# Changing a minibinder against a putative Nocardia endonuclease

The starting design was a helical minibinder of 67 residues, and its target was a putative endonuclease from Nocardia, possibly a single domain of that protein.

Starting design: MIDEAEIIEKAKKRLGNRMDLDETIRLAKEYIEAIGLDGMSQEDAVDYIIESVEDRLEMEEEEAEEQ

Target: MGRRQWIPCTYIMADRPQGMLYVGATRNLVGRIWQHKNNVVPSYTRRHGIHTLVWYEAHATLENALLRERRLKGYSRPRKIALIEASNPDWDDLYRSLL

Folding the sequences together gives this model.
């Protein structure tokens, strides 16, 4: 029985490999990604169909996840792509691995 | 090129009745400073910032509710 849904994470969503990106942070990665996939967030990610979890990083505290999120939001696009491809070169949807 | 005042005004309009208005304005300004908006359309910049602010405020509400 998992307590994993309460692990602060920084994450990156994409619509396709090397596509449109969204950087976020959450305490409940499974729940948050579900919201994105089901278009319940009326925003940038919904408008661009950004539904695939392509990168995430667990943190000990929400504060650390938020600091990381802020830094990543400021990365250039090539730098974000390089980060994703370092761990997920095929741009697989990581969501199922969380279930 | 990016109209930051429009971002602030639209954040207030979309979130201000559902979320703390002062915090909405503060976070919108913070994310405008932090996020590289170069190359984005005005519409994309507005929506990206507002989604970022809303996500942050929702996390803070979830933390409070769990206590």
């Amino acid at each position: 029985m998992g307590r994993r849904q309460w692990i602060p994470c920084t994450y990156i969503m994409a619509d396709r490999p090397q596509g449109m990106l969204y950087v976020g942070a959450t305490r409940n990665l499974v729940g948050r990604i579900w919201q994105h996939k089901n278009n319940v967030v009326p925003s940038y990610t919904r408008r661009h169909g950004i539904h695939t979890l392509v990168w995430y990083e667990a943190h000990a505290t929400l504060e650390n996840a938020l600091l990381r999120e802020r830094r990543l939001k400021g990365y250039s696009r090539p730098r974000k792509i390089a980060l994703i491809e370092a761990s997920n070169p095929d741009w697989d949807d990581l969501y199922r691995s969380l279930l | 090129m990016i109209d930051e005042a429009e971002i602030i005004e639209k954040a207030k309009k979309r979130l201000g009745n559902r979320m703390d208005l002062d915090e909405t304005i503060r976070l919108a300004k913070e994310y405008i400073e932090a996020i590289g908006l170069d190359g984005m359309s005005q519409e994309d910049a507005v929506d990206y910032i507002i989604e970022s602010v809303e996500d942050r405020l929702e996390m803070e509400e979830e933390e409070a509710e769990e206590q």

However plausible they seem, all structures and binding effects described here were computed, not measured.

The binder met the target mainly through helix 3. Early in that helix, D44, D47 and Y48 gathered around target Y44, while E51 hydrogen-bonded to the backbone of target Y44 and T45. Further along, D55 and E58 formed salt bridges with target R32, and M59 lay against target A25 and T26. Helix 2 and the following loop covered target E69, R70 and K73. Each variant was made from, and compared with, the best design up to that point, called the working design.

1. With E30W/S52I, the binder's predicted hold on the target loosened sharply. Binder E30 had formed a salt bridge with target R70, and S52 a hydrogen bond with target K73. The variant could not be placed reliably on the target. Taking polar partners from two basic residues may have been costly, but neither change was tested alone, and both were dropped.

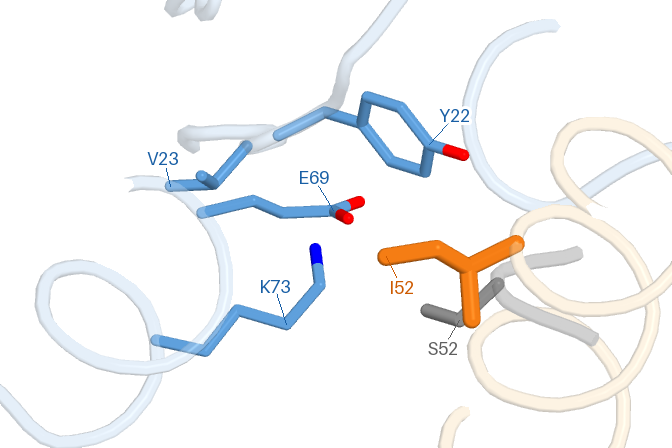
S52I near target Y22, E69 and K73, with the old side chain in gray, the new one in orange and target residues in blue. Here and below, any dashes link polar atoms that lie close in one sampled model; the text goes by what most predictions agree on, which may be fewer bonds.

2. The predicted consequence of G36N/E58Q was strengthened binding. In the binder's loop, G36 had only grazed the target, whereas N36 lay against target G74 and Y75 and hydrogen-bonded to the backbone of K73 and G74. Binder Q58 kept a hydrogen bond to target R32 in place of the salt bridge, and binder R14 gained one to the backbone of target P42. The better-attached loop was a plausible but unisolated cause. Both changes entered the working design.

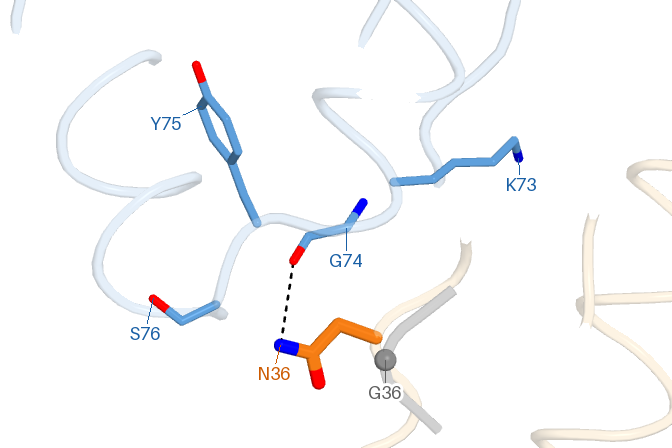
G36N beside target K73, G74, Y75 and S76.

3. In terms of computed binding, A34W/E51N was a step backward. Binder W34 rested on target R70, as alanine had. N51 hydrogen-bonded to target Y22 but gave up the glutamate's bonds to target S43, Y44 and T45, and binder N36 and Q58 each lost a hydrogen bond. A neutral amide probably suited that stretch of backbone less well than a carboxylate, although the tryptophan may have contributed. Neither change was kept.

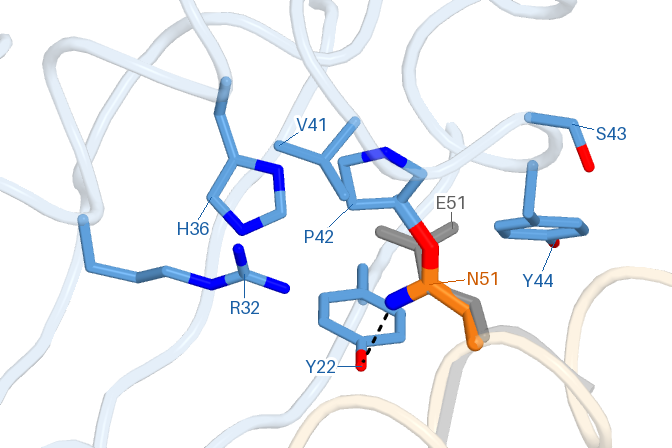
E51N among target Y22, V41, P42, S43 and Y44.

4. D44S/E51R/E63K was expected to weaken the complex greatly, and was discarded. No dependable bound arrangement emerged. Binder D44 had engaged target R47 and H48, and E51 had bonded to target S43 through T45, while E63 had made little contact. Removing three acids and adding two bases plausibly worked against an arginine-rich surface, though the cost could not be assigned to any one change.

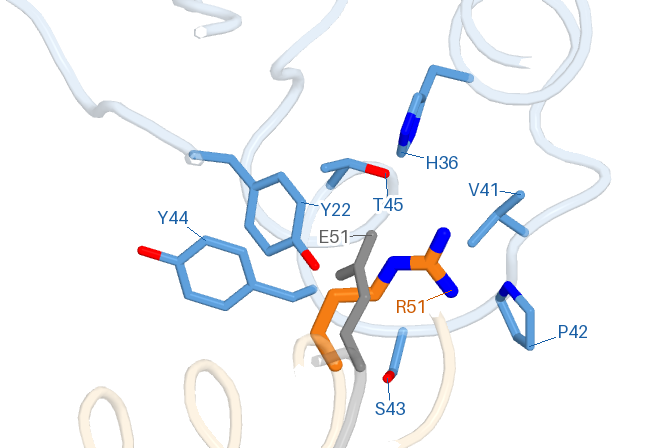
E51R with target Y22, H36 and the stretch from V41 to T45.

5. Taken on its own, Y48R appeared to disfavor binding strongly in the prediction. The binder's tyrosine had sat against target Y22 and Y44 and hydrogen-bonded to the backbone of V23. With arginine, the binder found no convincing position, suggesting that a flexible, charged chain could not replace a ring among these aromatic neighbors. Y48 stayed.

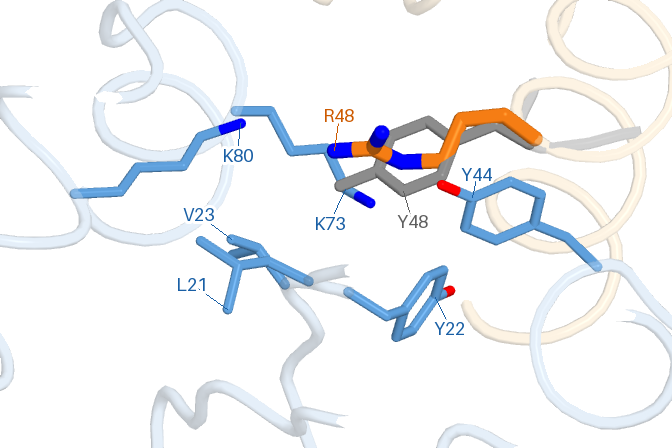
Y48R near target Y22, V23, Y44 and K73.

6. With E43R/E54D, the modelled hold on the target tightened. Binder R43 still leaned on target R47, now bringing like charges together, and D54 brushed target V41 where E54 had made no lasting contact. Binder N36 gained a hydrogen bond to the backbone of target Y75. The contacts at the changed positions did not explain the gain. Both changes were carried forward.

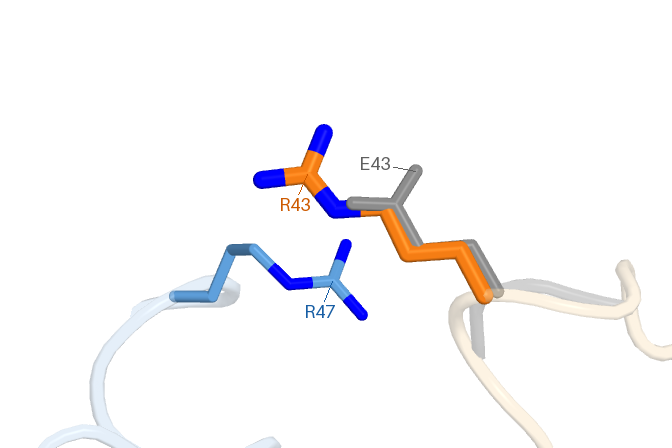
E43R next to target R47.

7. The computed consequence of D44R was greatly weakened binding. Binder D44 had touched target Y44, formed a salt bridge with R47 and hydrogen-bonded to H48. The arginine exchanged all of this for contact with target M20, and binder M40 also lost touch with target Y44. This single change suggested that the site needed a partner for target R47 and H48, and D44 was retained.

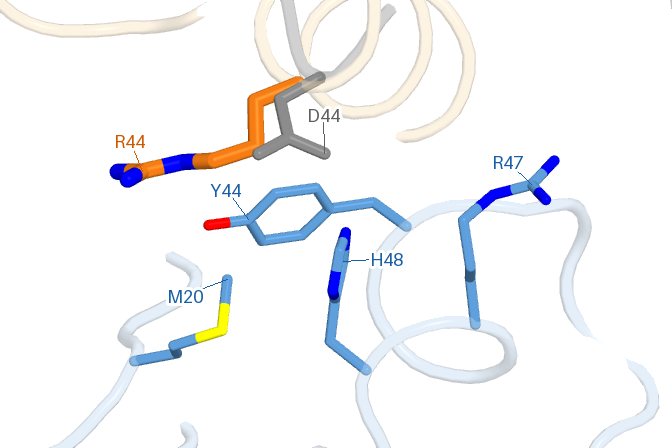
D44R with target M20, Y44, R47 and H48.

8. In terms of predicted binding, I35D/E65G was neither a clear gain nor a clear loss. Binder D35 kept the isoleucine's contact with target K73 and added a salt bridge to it, while position 65 had no stable contact in either form. The cost of taking charged groups out of water can cancel a salt bridge's benefit, or glycine may have destabilized helix 3. The working design stayed as it was.

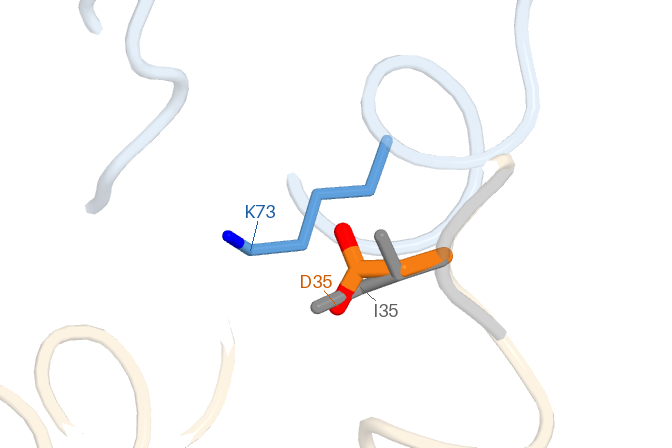
I35D beside target K73.

9. D44E/Q58H was expected to weaken the complex, and was not adopted. Despite keeping its charge, binder E44 lost the aspartate's bonds to target R47 and H48. H58 lost the glutamine's hydrogen bond to target R32 and only skimmed the surface. Side-chain length therefore seemed to matter at position 44, although the histidine may have shared the blame.

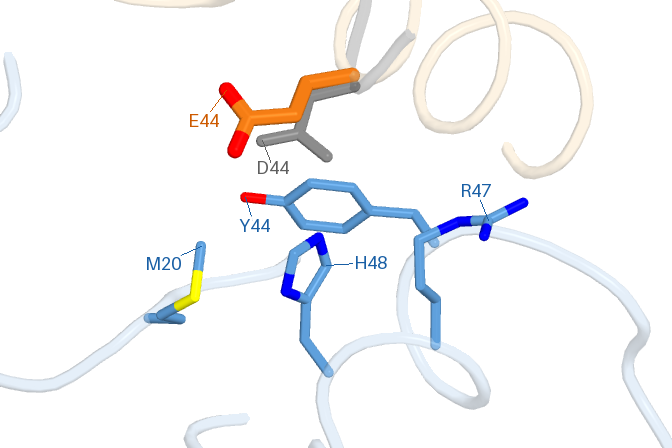
D44E near target M20, Y44, R47 and H48.

10. Taken on its own, D54L appeared about neutral for modelled binding. Binder D54 had only just reached target V41, and leucine made no persistent contact. A hydrophobic side chain generally helps when it is buried, and this one apparently found nothing to cover. D54 remained.

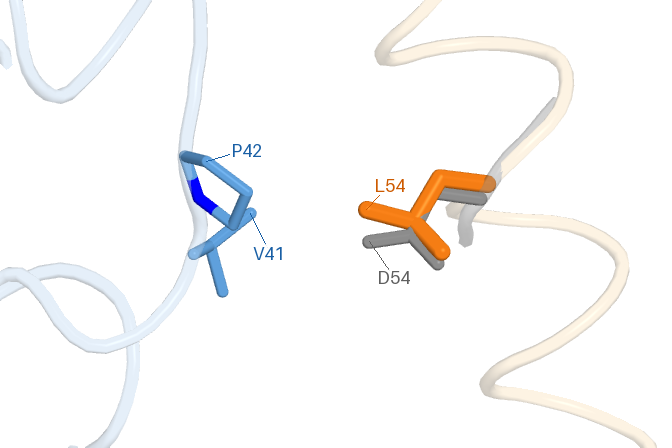
D54L with target V41 and P42.

11. With I35T, the binder's predicted grip tightened, and the change joined the working design. Both isoleucine and threonine lay against target K73, so the contacts offered no clear reason. Threonine keeps a branched shape but is smaller and more polar, which may have suited a loop position beside a lysine.

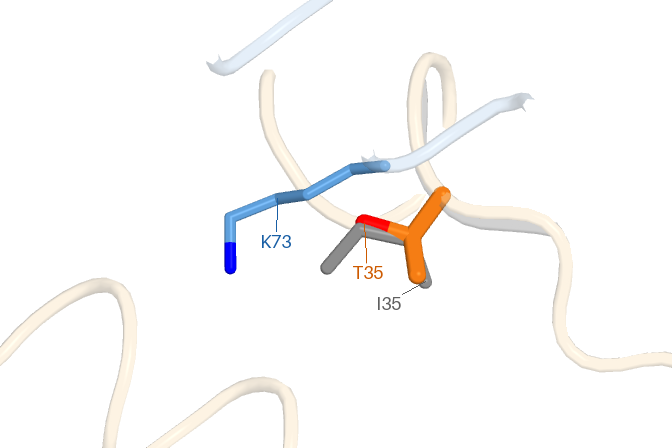
I35T next to target K73.

12. The predicted consequence of E33D was essentially preserved binding. E33, on the binder's helix 2, had made marginal contact with target R70, and the shorter aspartate made none that lasted. There was probably little to lose at this edge of the interface. The change was not taken up.

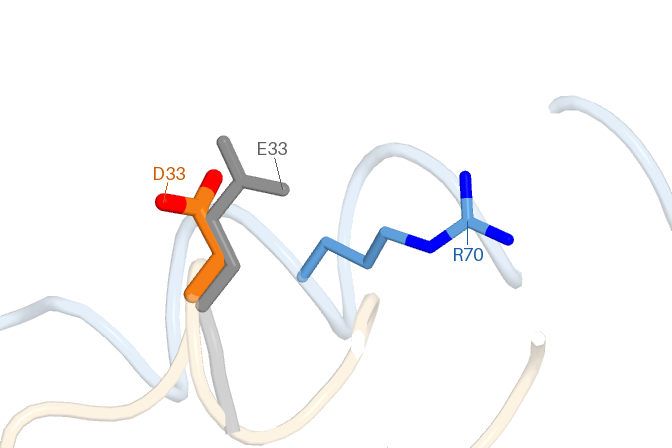
E33D and target R70.

13. In terms of computed binding, Y31W/T35D/S52M was a long step backward, leaving no trustworthy model of the complex. Binder Y31, T35 and S52 had all contacted target K73, and Y31 had also hydrogen-bonded to target E69. Aspartate at position 35 had been tolerated in variant 8, so suspicion fell more on the bulkier residues at 31 and 52. Variant 1 had also fared badly with a hydrophobic replacement for S52, though neither variant isolated it. All three changes were dropped.

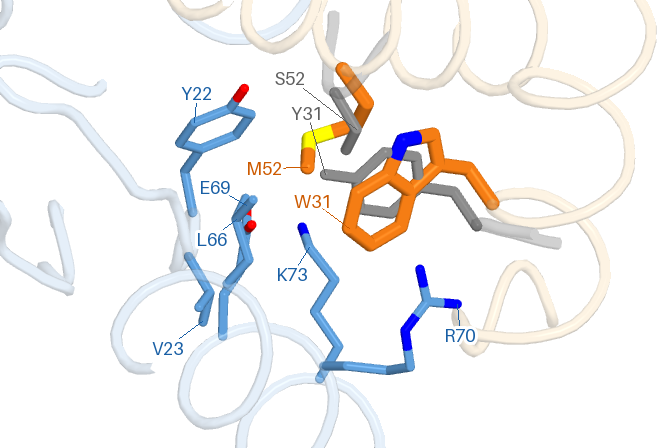
Y31W and S52M around target Y22, L66, E69, R70 and K73.

14. E51D was expected to strengthen the complex, and was carried forward. Binder D51 lost the hydrogen bond to the side chain of target T45, but kept those to the backbone of Y44 and T45 and added one to the backbone of S43. It also packed against target V41 and Y44, and its own backbone bonded to target Y22. Binder R14 regained its bond to target P42. The shorter acid seemed to fit this segment more closely. Asparagine, similar in size, had not made these bonds to the target backbone in variant 3, which hinted that charge mattered too.

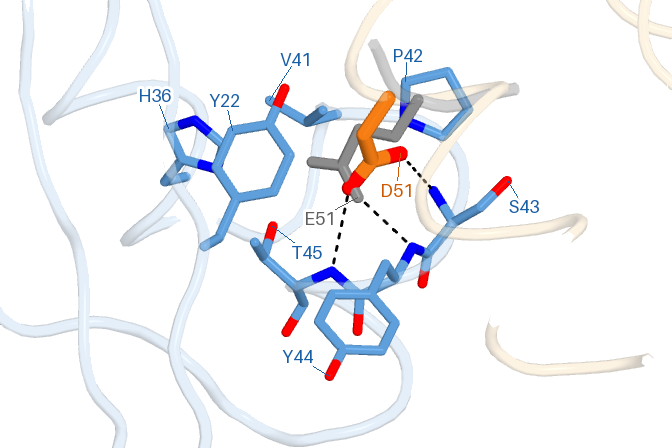
E51D among target Y22, V41, S43, Y44 and T45.

15. Taken as a pair, M59W/E66F appeared to disfavor predicted binding heavily. Binder W59 kept the methionine's packing against target A25, T26, R27 and L62 and reached P8, but lost a backbone hydrogen bond to R27. F66 gave up the glutamate's salt bridge with target R3 and its contact with W6. Either the lost acid or the bulky tryptophan could have been responsible, and both changes were rejected.

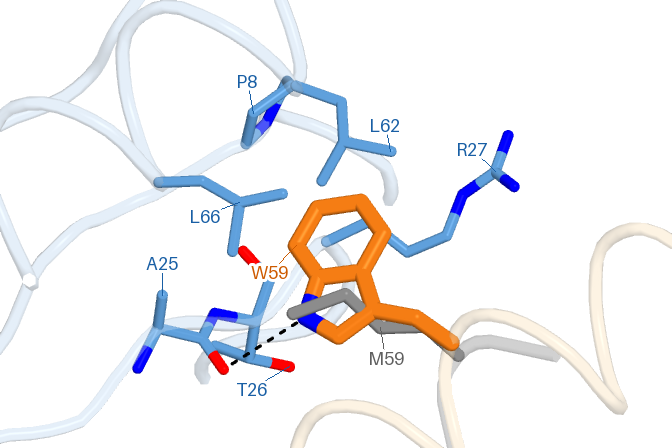
M59W with target P8, A25, T26, R27 and L62.

16. With M40F/Y48F, the computed hold on the target loosened drastically, and the binder's placement became uncertain. Both original residues had rested on target Y44. Phenylalanine at 48 kept the ring but lacked the hydroxyl for bonding to the backbone of target V23. That loss would fit with variant 5, but crowding from F40 was also possible. The working design kept M40 and Y48.

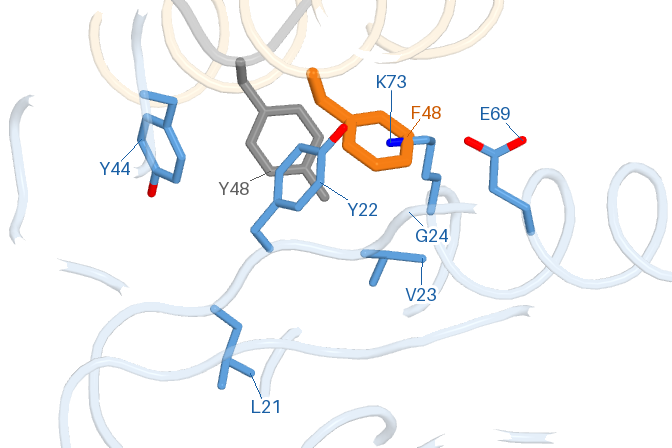
Y48F laid onto the earlier design's pose, near target Y22, V23, Y44 and K73.

17. The modelled consequence of R56F was weakened binding. Both side chains lay against target L66, and a ring might have seemed a natural partner for leucine. Some contacts even appeared elsewhere, including binder Y31 against target R70, so the contacts left the loss unexplained. R56 was retained.

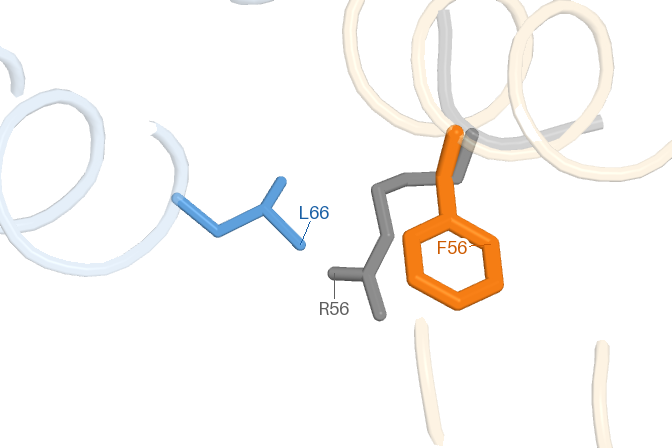
R56F beside target L66.

18. In terms of predicted binding, T24I/M59I/E60M was an improvement over the working design. Binder I59 touched only target R27 and L62, a smaller footprint than methionine's, and positions 24 and 60 had no sustained target contact before or after. Elsewhere, binder R14 bonded to target S43, Y48 met target K73, and E66 formed a salt bridge with target R27. The changes may have acted indirectly through the seating of the helices, but none could be credited alone. All three were kept.

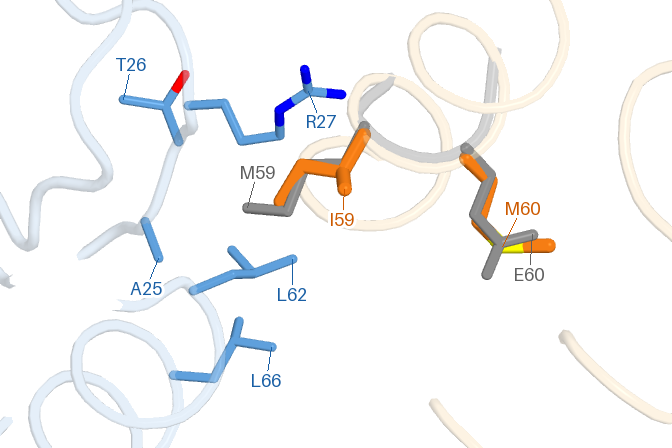
M59I and E60M with target A25, T26, R27, L62 and L66.

Variant 18 was the best design overall, and its predicted binding was far better than that of the start. It carried T24I/I35T/G36N/E43R/E51D/E54D/E58Q/M59I/E60M, and its interface was modelled with confidence.

Final design: MIDEAEIIEKAKKRLGNRMDLDEIIRLAKEYIEATNLDGMSQRDAVDYIIDSVDDRLQIMEEEAEEQ

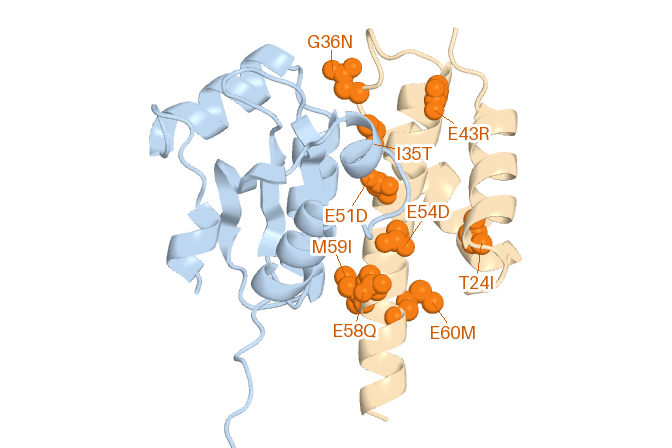
The whole final complex, with the target in pale blue, the binder in pale orange and side chains that differ from the start as orange spheres.

For this target, the predictions favored a helix 3 with short acids on either side of a tyrosine. Binder D44 paired with target R47 and H48, and D51 bonded to the backbone of target S43 through T45. Between them, Y48 set its ring against target Y22 and Y44 and bonded to the backbone of V23. Further binder acids at 47, 54, 55, 62 and 66 met target R47, R32 and R27, although D54 had been replaceable when tested.

Around target K73, the favored designs kept binder Y31 and the small, polar S52, with T35 and a backbone-binding N36 in the loop. A medium-sized hydrophobic residue at binder position 59 covered target R27 and L62.

The predictions argued most directly against arginine at binder positions 44 and 48 and phenylalanine at 56. Combined changes also cast doubt on a longer acid at 44, loss of the hydroxyl at 48, loss of the acid at 51 or 66, hydrophobic bulk at 52 and tryptophan at 59. Overall, they favored compact polar side chains that reached the target's backbone and basic residues over added aromatic bulk.